Researcher: The target is a bacterial peroxiredoxin: MSTNEPITNESTPADLPKPVDDGAADHLTGVAVPHLTLPSTSGDAVELAAVRGTWVLFVYPSTGVPGQELPEGWDDVPGARGCTPEACGFRDNFEALQSTGIAAVYGLSMQSTDVQTEAAERLQLPYPLLSDSTLDLAGSLGLPTFVLHGITYYRRLTLIIGHGVIEHVFYPVFPTATHASDVTTWLHAR

The starting design is a 63-residue minibinder: NEIEEIEAEIARLRERRRELERRASQAGGPEYERLRRQMRAVFRRKQRLYQALFRLRGRRRAQ

Structure prediction before any mutation:
């Protein structure tokens, strides 16, 4: 192990590989959100197809866990770093997002609700994180993923969903620290 | 009104979190674990209240 850095989501090293648009999300606009109910950090389960109005789902690979090293090779996967800056961005833009008239913001990853609750509490996120540990959303929508050391992670993307249908997709997402502001700007302009 | 009531409850929960945090910094063993569980419950309640505000404010702007 050449480095043993603590995980910090407030900065991204300048030489991380930039994700490129590989077309993996081109099919998503116009697709209906599946009937999936997922556990959340609020303690309430969320039925995705029942969320009313326009809402935001940001999908992320995995937050770091305090006291644990990042998996070997993480920094070589384009877009894998940056979960905390992204989550903090949505926290910091939460009121601005509300002013756009959307009904909800959720984050989603394959991590368990227990892991997500630790991160959400530490970061004081005002919105829930949703756990999809069996990758049911990926199976239903064909969402892009990657495999590292035998574990499948979501690639980072954000869905704008209205009336049960995906209306817009942000993919790839980069840089993660400004992403929530970009989503907010897009929602104001729509 | 309902928005003001939710905002006031969020403020009370912030103060309760600060109190629990102070006590947890002075505790160990089972008492620390009990205080941590209470802090998590406060966090979950705050998260649900923020969701409620988000929906209520969004409804008013959609009119």
């Amino acid at each position: 192990m050449s480095t043993n850095e603590p995980i910090t989501n407030e900065s991204t090293p300048a030489d991380l590989p930039k994700p490129v648009d590989d077309g993996a999300a081109d099919h998503l606009t116009g697709v209906a959100v599946p009937h999936l109910t997922l556990p959340s950090t609020s303690g309430d389960a969320v039925e995705l197809a029942a969320v009313r109005g326009t809402w935001v789902l940001f999908v992320y690979p995995s937050t770091g866990v305090p006291g644990q090293e990042l998996p070997e090779g993480w920094d070589d996967v384009p877009g894998a770093r940056g979960c905390t800056p992204e989550a903090c961005g949505f926290r910091d833009n939460f009121e601005a997002l509300q002013s756009t008239g959307i009904a909800a913001v959720y984050g989603l990853s394959m991590q368990s609700t227990d892991v997500q609750t630790e991160a959400a509490e530490r970061l004081q996120l005002p919105y829930p994180l949703l756990s999809d540990s069996t990758l049911d959303l990926a199976g239903s929508l064909g969402l892009p993923t990657f495999v590292l050391h035998g574990i499948t992670y979501y690639r980072r993307l954000t869905l704008i969903i209205g009336h049960g249908v995906i209306e817009h997709v942000f993919y790839p997402v980069f840089p993660t620290a400004t992403h929530a502001s970009d989503v907010t700007t897009w929602l104001h302009a729509r | 009104n309902e928005i003001e009531e939710i905002e006031a409850e969020i403020a009370r929960l912030r103060e309760r979190r600060r109190e629990l945090e102070r006590r947890a910094s002075q505790a160990g063993g089972p008492e620390y674990e009990r205080l941590r569980r209470q802090m998590r419950a406060v966090f979950r309640r705050k998260q649900r209240l923020y969701q409620a505000l988000f929906r209520l404010r969004g409804r008013r702007r959609a009119q």

How does it sit on the target?

Modeller: All structures and binding effects here are computed predictions rather than experimental measurements. The binder lays its second helix along the target. At one end, its R36 and R40 form salt bridges with target E121, and its F43 rests against target A120, E121 and Q124. In the middle, its Q47 hydrogen-bonds to two target loops. Farther along, its Y50 and F54 cover a largely nonpolar patch around target F94.

Researcher: With that design as the template, what does N1S do?

Modeller: The prediction is essentially unchanged. The binder's first residue lies in a loop, where neither asparagine nor serine keeps steady contact with the target. The template stays as it is.

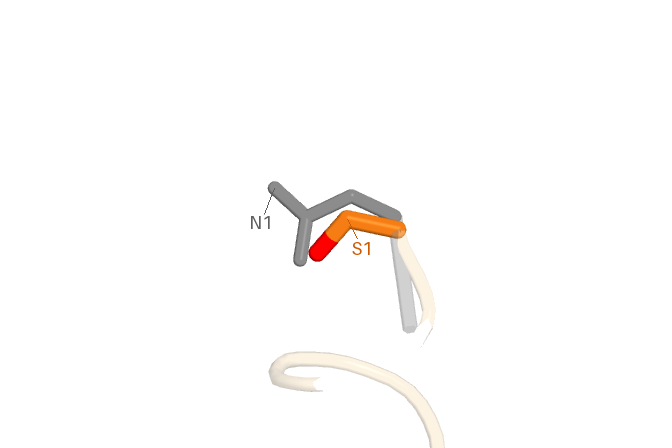
N1S is shown with the old side chain gray and the new one orange; target residues, blue in close-ups, are too distant to appear. Throughout, dashed lines are the polar contacts of just the one model drawn; the text goes by what most predictions agree on, which may be fewer bonds.

Researcher: What about Q47L+Q51K, in the second helix?

Modeller: That gives a large predicted loss. Binder Q47 hydrogen-bonds to target T41 and the backbone of S42, L125 and Y127, while binder Q51 touches target P128. Leucine's side chain cannot make those bonds, a plausible cause. However, the variant cannot be placed reliably on the target, and either mutation could be responsible.

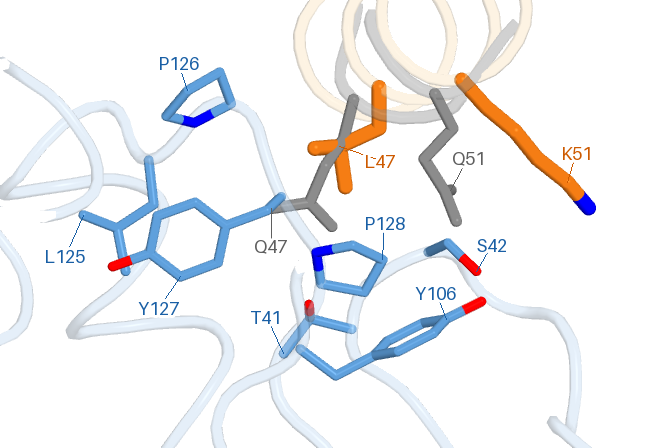
Q47L+Q51K is shown among target T41, S42, Y106 and L125 through P128.

Researcher: How does K46R+R48Y fare?

Modeller: It brings a large predicted loss. Arginine at binder position 46 keeps the hydrogen bond to target Q124. At 48, the bond to the backbone of target S42 disappears, and tyrosine only grazes target D44. That casts suspicion on R48Y, though the pair does not isolate it.

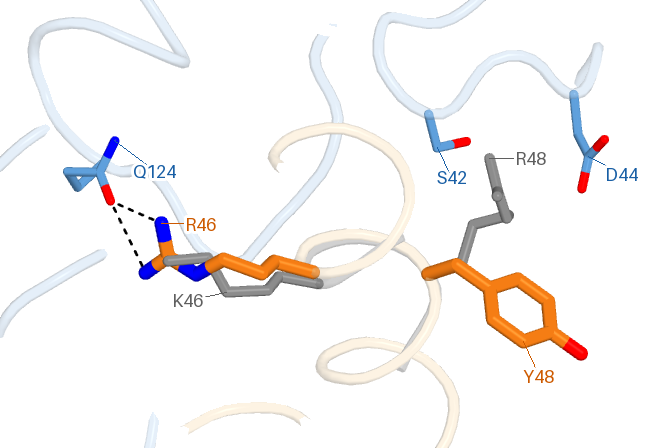
K46R+R48Y appears beside target S42, D44 and Q124.

Researcher: And Q47R+R61F?

Modeller: The predicted loss is large, and no dependable binding arrangement emerges. In the template, binder Q47 links two target loops and binder R61 leans on target S99. Arginine may be too long to replace glutamine between those loops, but the phenylalanine could also contribute.

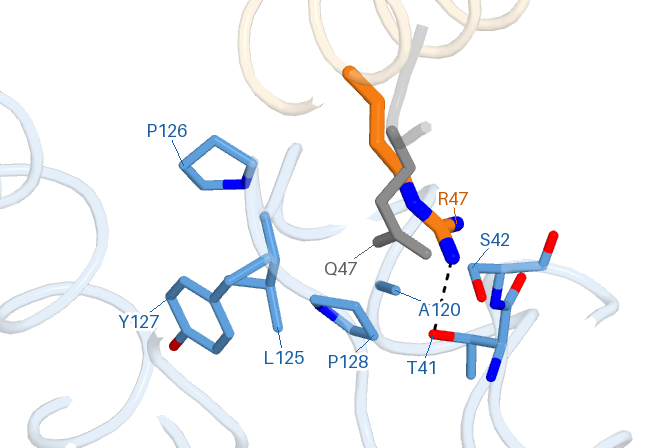
Q47R is shown with target T41, S42, A120 and L125 through P128.

Researcher: What happens with R44N+Y50W?

Modeller: A large loss is predicted. Binder R44 originally lies against target S42, and binder Y50 against target F94 and P126. Asparagine shortens one side chain and tryptophan enlarges the other, but the variant's placement is too uncertain to show which matters.

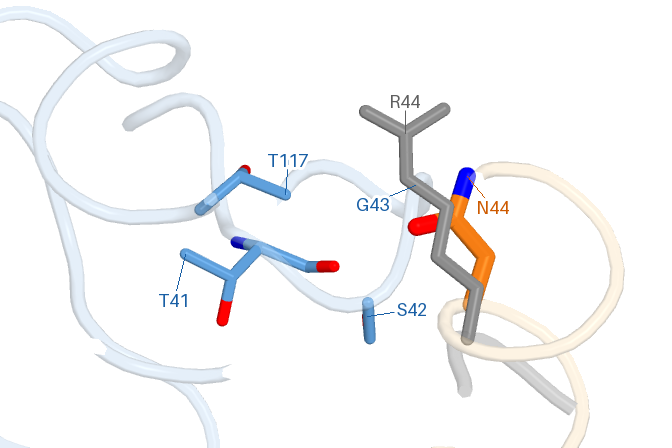
R44N appears near target T41, S42, G43 and T117.

Researcher: What does F54R+R55H do?

Modeller: This variant suffers a large predicted loss and has no trustworthy docked position. Binder F54 nestles among target F94, L97, Q98 and I102 through V105, whereas binder R55 only brushes target A103. Putting a charge into that mostly hydrophobic patch is the likelier problem, though the mutations are not separated.

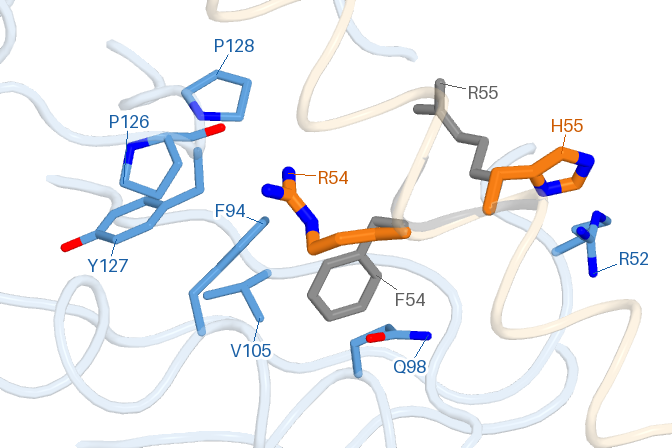
F54R+R55H is laid onto the earlier design's pose, near target residues including F94, Q98, V105 and P126.

Researcher: How about Q51M+R57K?

Modeller: It gives a predicted gain and becomes the template. Where binder Q51 touches only target P128, methionine also reaches target A104, Y106 and Y127. Binder K57 keeps arginine's contact with target Q98 and adds a backbone hydrogen bond to it, while binder R48 now meets target D44. A flexible nonpolar chain plausibly suits the rings around position 51, but the gain belongs to the pair.

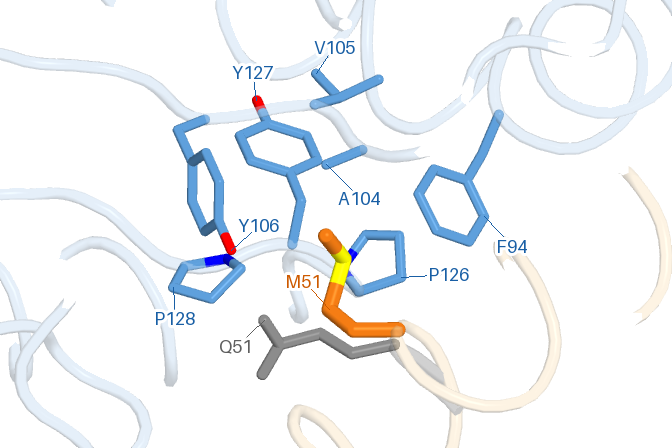
Q51M is shown with target residues including A104, Y106, Y127 and P128.

Researcher: On that template, what does F54M do?

Modeller: A gain is predicted, so it is carried forward. Methionine touches the same target residues as phenylalanine: F94, L97, Q98 and I102 through V105. Binder K57 also stops packing against target Q98, so the contacts alone do not explain the gain. A flexible chain may simply fit the patch better than a rigid ring.

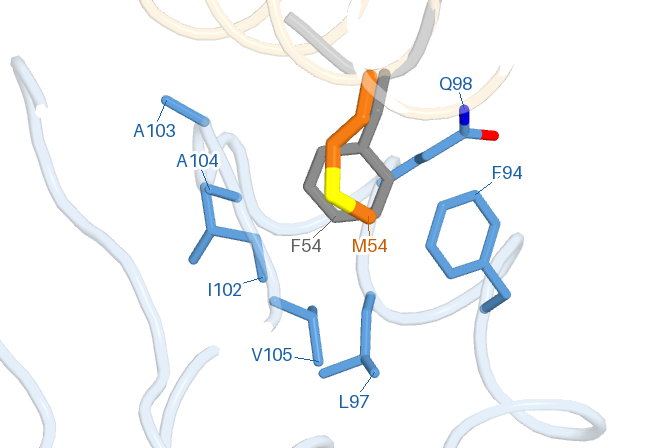
F54M appears among target F94, L97, Q98 and I102 through V105.

Researcher: And F43Y+Y50S?

Modeller: The result is a predicted loss. Binder Y43 keeps phenylalanine's contacts, reaches target L125 and hydrogen-bonds to the backbone of target A120 and L125. Binder R48 trades packing against target D44 for a salt bridge. However, serine at binder position 50 retains only target P126 and loses F94. Removing that aromatic contact may outweigh the new polar bonds, though neither mutation is assessed alone.

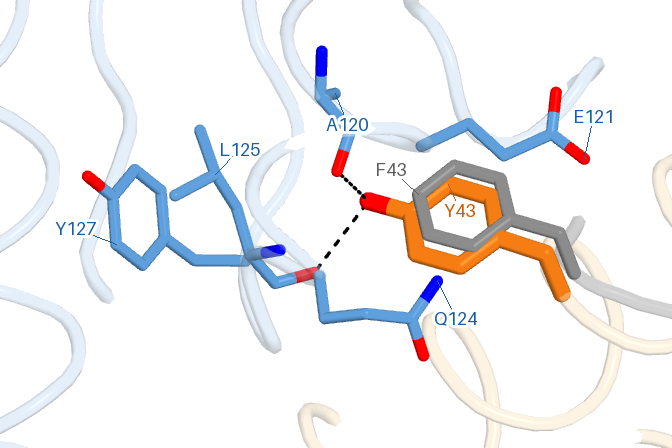
F43Y is shown beside target A120, E121, Q124, L125 and Y127.

Researcher: What about R48N?

Modeller: It produces a predicted loss. Asparagine preserves the hydrogen bond to the backbone of target S42 but gives up the contact with target D44, and binder Q47 no longer packs against target S42. The side chain seems too short to cover this loop.

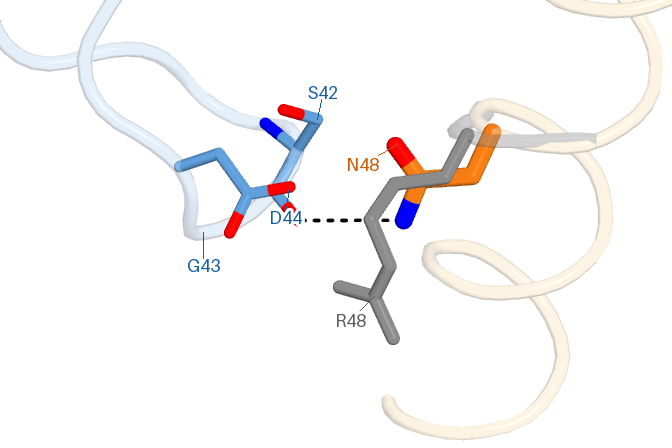
R48N appears next to target S42, G43 and D44.

Researcher: And R48Q?

Modeller: That is predicted to be neutral, so the template keeps R48. Glutamine, one methylene longer than asparagine, maintains both the backbone bond to target S42 and the contact with target D44. This suggests that reach and hydrogen bonding matter more here than positive charge.

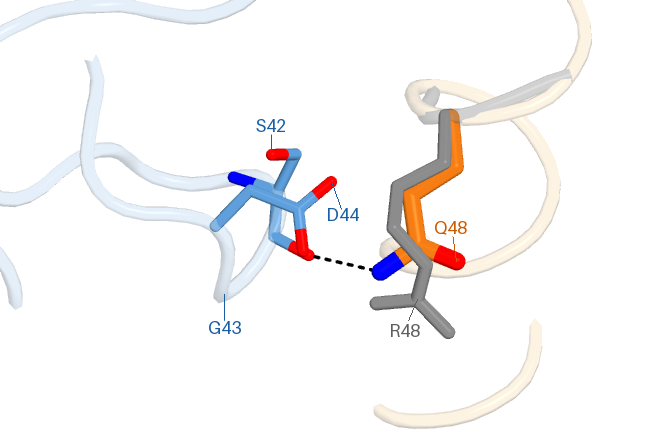
R48Q is shown with target S42, G43 and D44.

Researcher: How does G58H fare?

Modeller: There is no appreciable predicted change, and it is not adopted. Binder G58, late in the second helix, just skims target G101 and I102. Histidine hydrogen-bonds to the backbone of target G101 and lies against I102 and A103. The contacts do not explain why these additions bring no benefit.

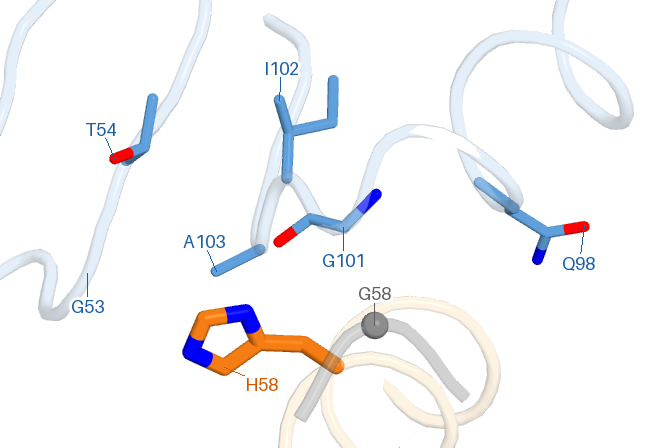
G58H appears with target residues including Q98, G101, I102 and A103.

Researcher: What does R44K+G58A do?

Modeller: It yields a predicted gain and becomes the template. Binder K44 keeps arginine's contact with target S42 and adds hydrogen bonds to target T117 and the backbone of T41. Binder A58 settles against target A103, and alanine generally favors a helix more than glycine does. Either mutation, or both, could account for the gain.

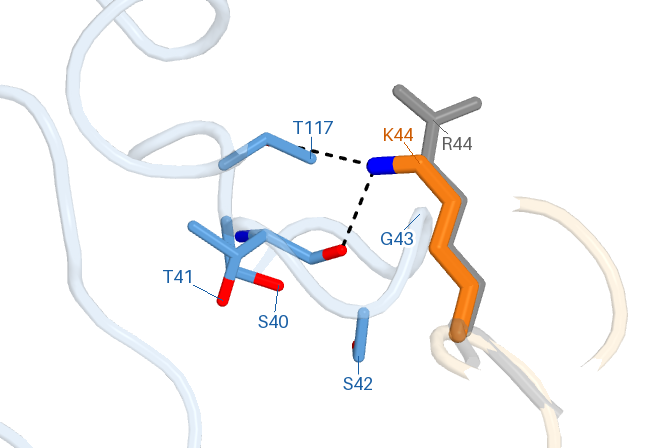
R44K is shown near target S40 through G43 and T117.

Researcher: What about Y50F?

Modeller: The prediction stays about level, and the template retains Y50. Both rings rest on target F94 and P126, so the hydroxyl appears dispensable. Together with the serine variant, this suggests that the ring is the useful part.

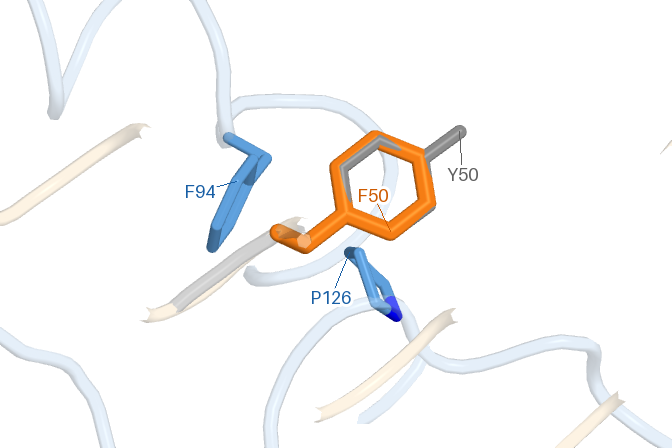
Y50F appears beside target F94 and P126.

Researcher: And M51Y?

Modeller: It causes a large predicted loss. Tyrosine still touches target A104, Y106 and P128 and adds a hydrogen bond to Y106, but it loses target Y127. Binder R55 picks up target A103, while binder K44 loses its links to target T41, S42 and T117. The rigid ring may shift the helix, disrupting contacts two turns away.

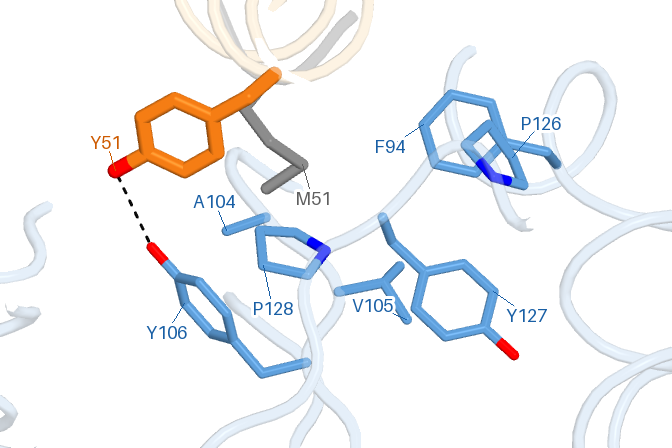
M51Y is shown among target residues including A104, Y106, Y127 and P128.

Researcher: Which design comes out best overall?

Modeller: The template carrying R44K+Q51M+F54M+R57K+G58A, which shows a large predicted gain over the start and a confidently modelled interface. Its sequence is: NEIEEIEAEIARLRERRRELERRASQAGGPEYERLRRQMRAVFKRKQRLYMALMRLKARRRAQ

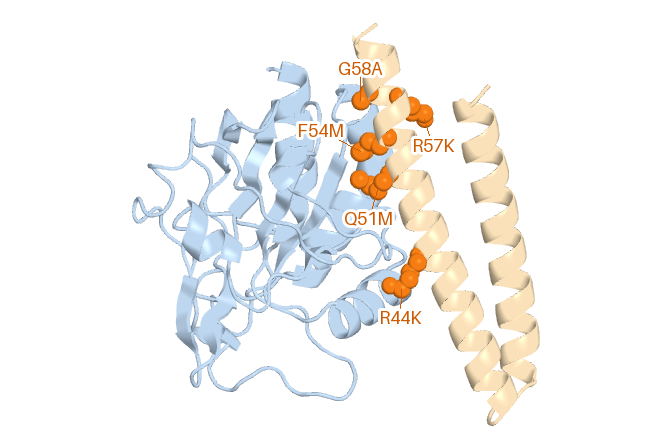
The whole final complex is shown with the target pale blue, the binder pale orange and side chains that differ from the start as orange spheres.

Researcher: What does this target want from a binder?

Modeller: The predictions favor a helix with a mostly polar stretch followed by a hydrophobic one. Binder R36 and R40 pair with target E121, binder F43 packs alongside, and binder K46 bonds to target Q124, although no variant isolates their importance. The target's T41 to D44 loop appears to suit hydrogen-bonding side chains of the proper length: lysine at binder position 44, glutamine at 47, and arginine or glutamine at 48.

On the nonpolar surface, the predictions favor a tyrosine or phenylalanine ring at binder position 50 and flexible methionines at 51 and 54, with alanine at 58 on the edge. The support for binder K44, K57 and A58 comes only from paired mutations.

They argue against asparagine at binder position 48 and tyrosine at 51. Less directly, paired mutations warn against replacing binder Q47, or placing tyrosine at 48, serine or tryptophan at 50, or arginine at 54. An extra hydrogen bond does not ensure a predicted gain, especially when existing contacts are lost along with it.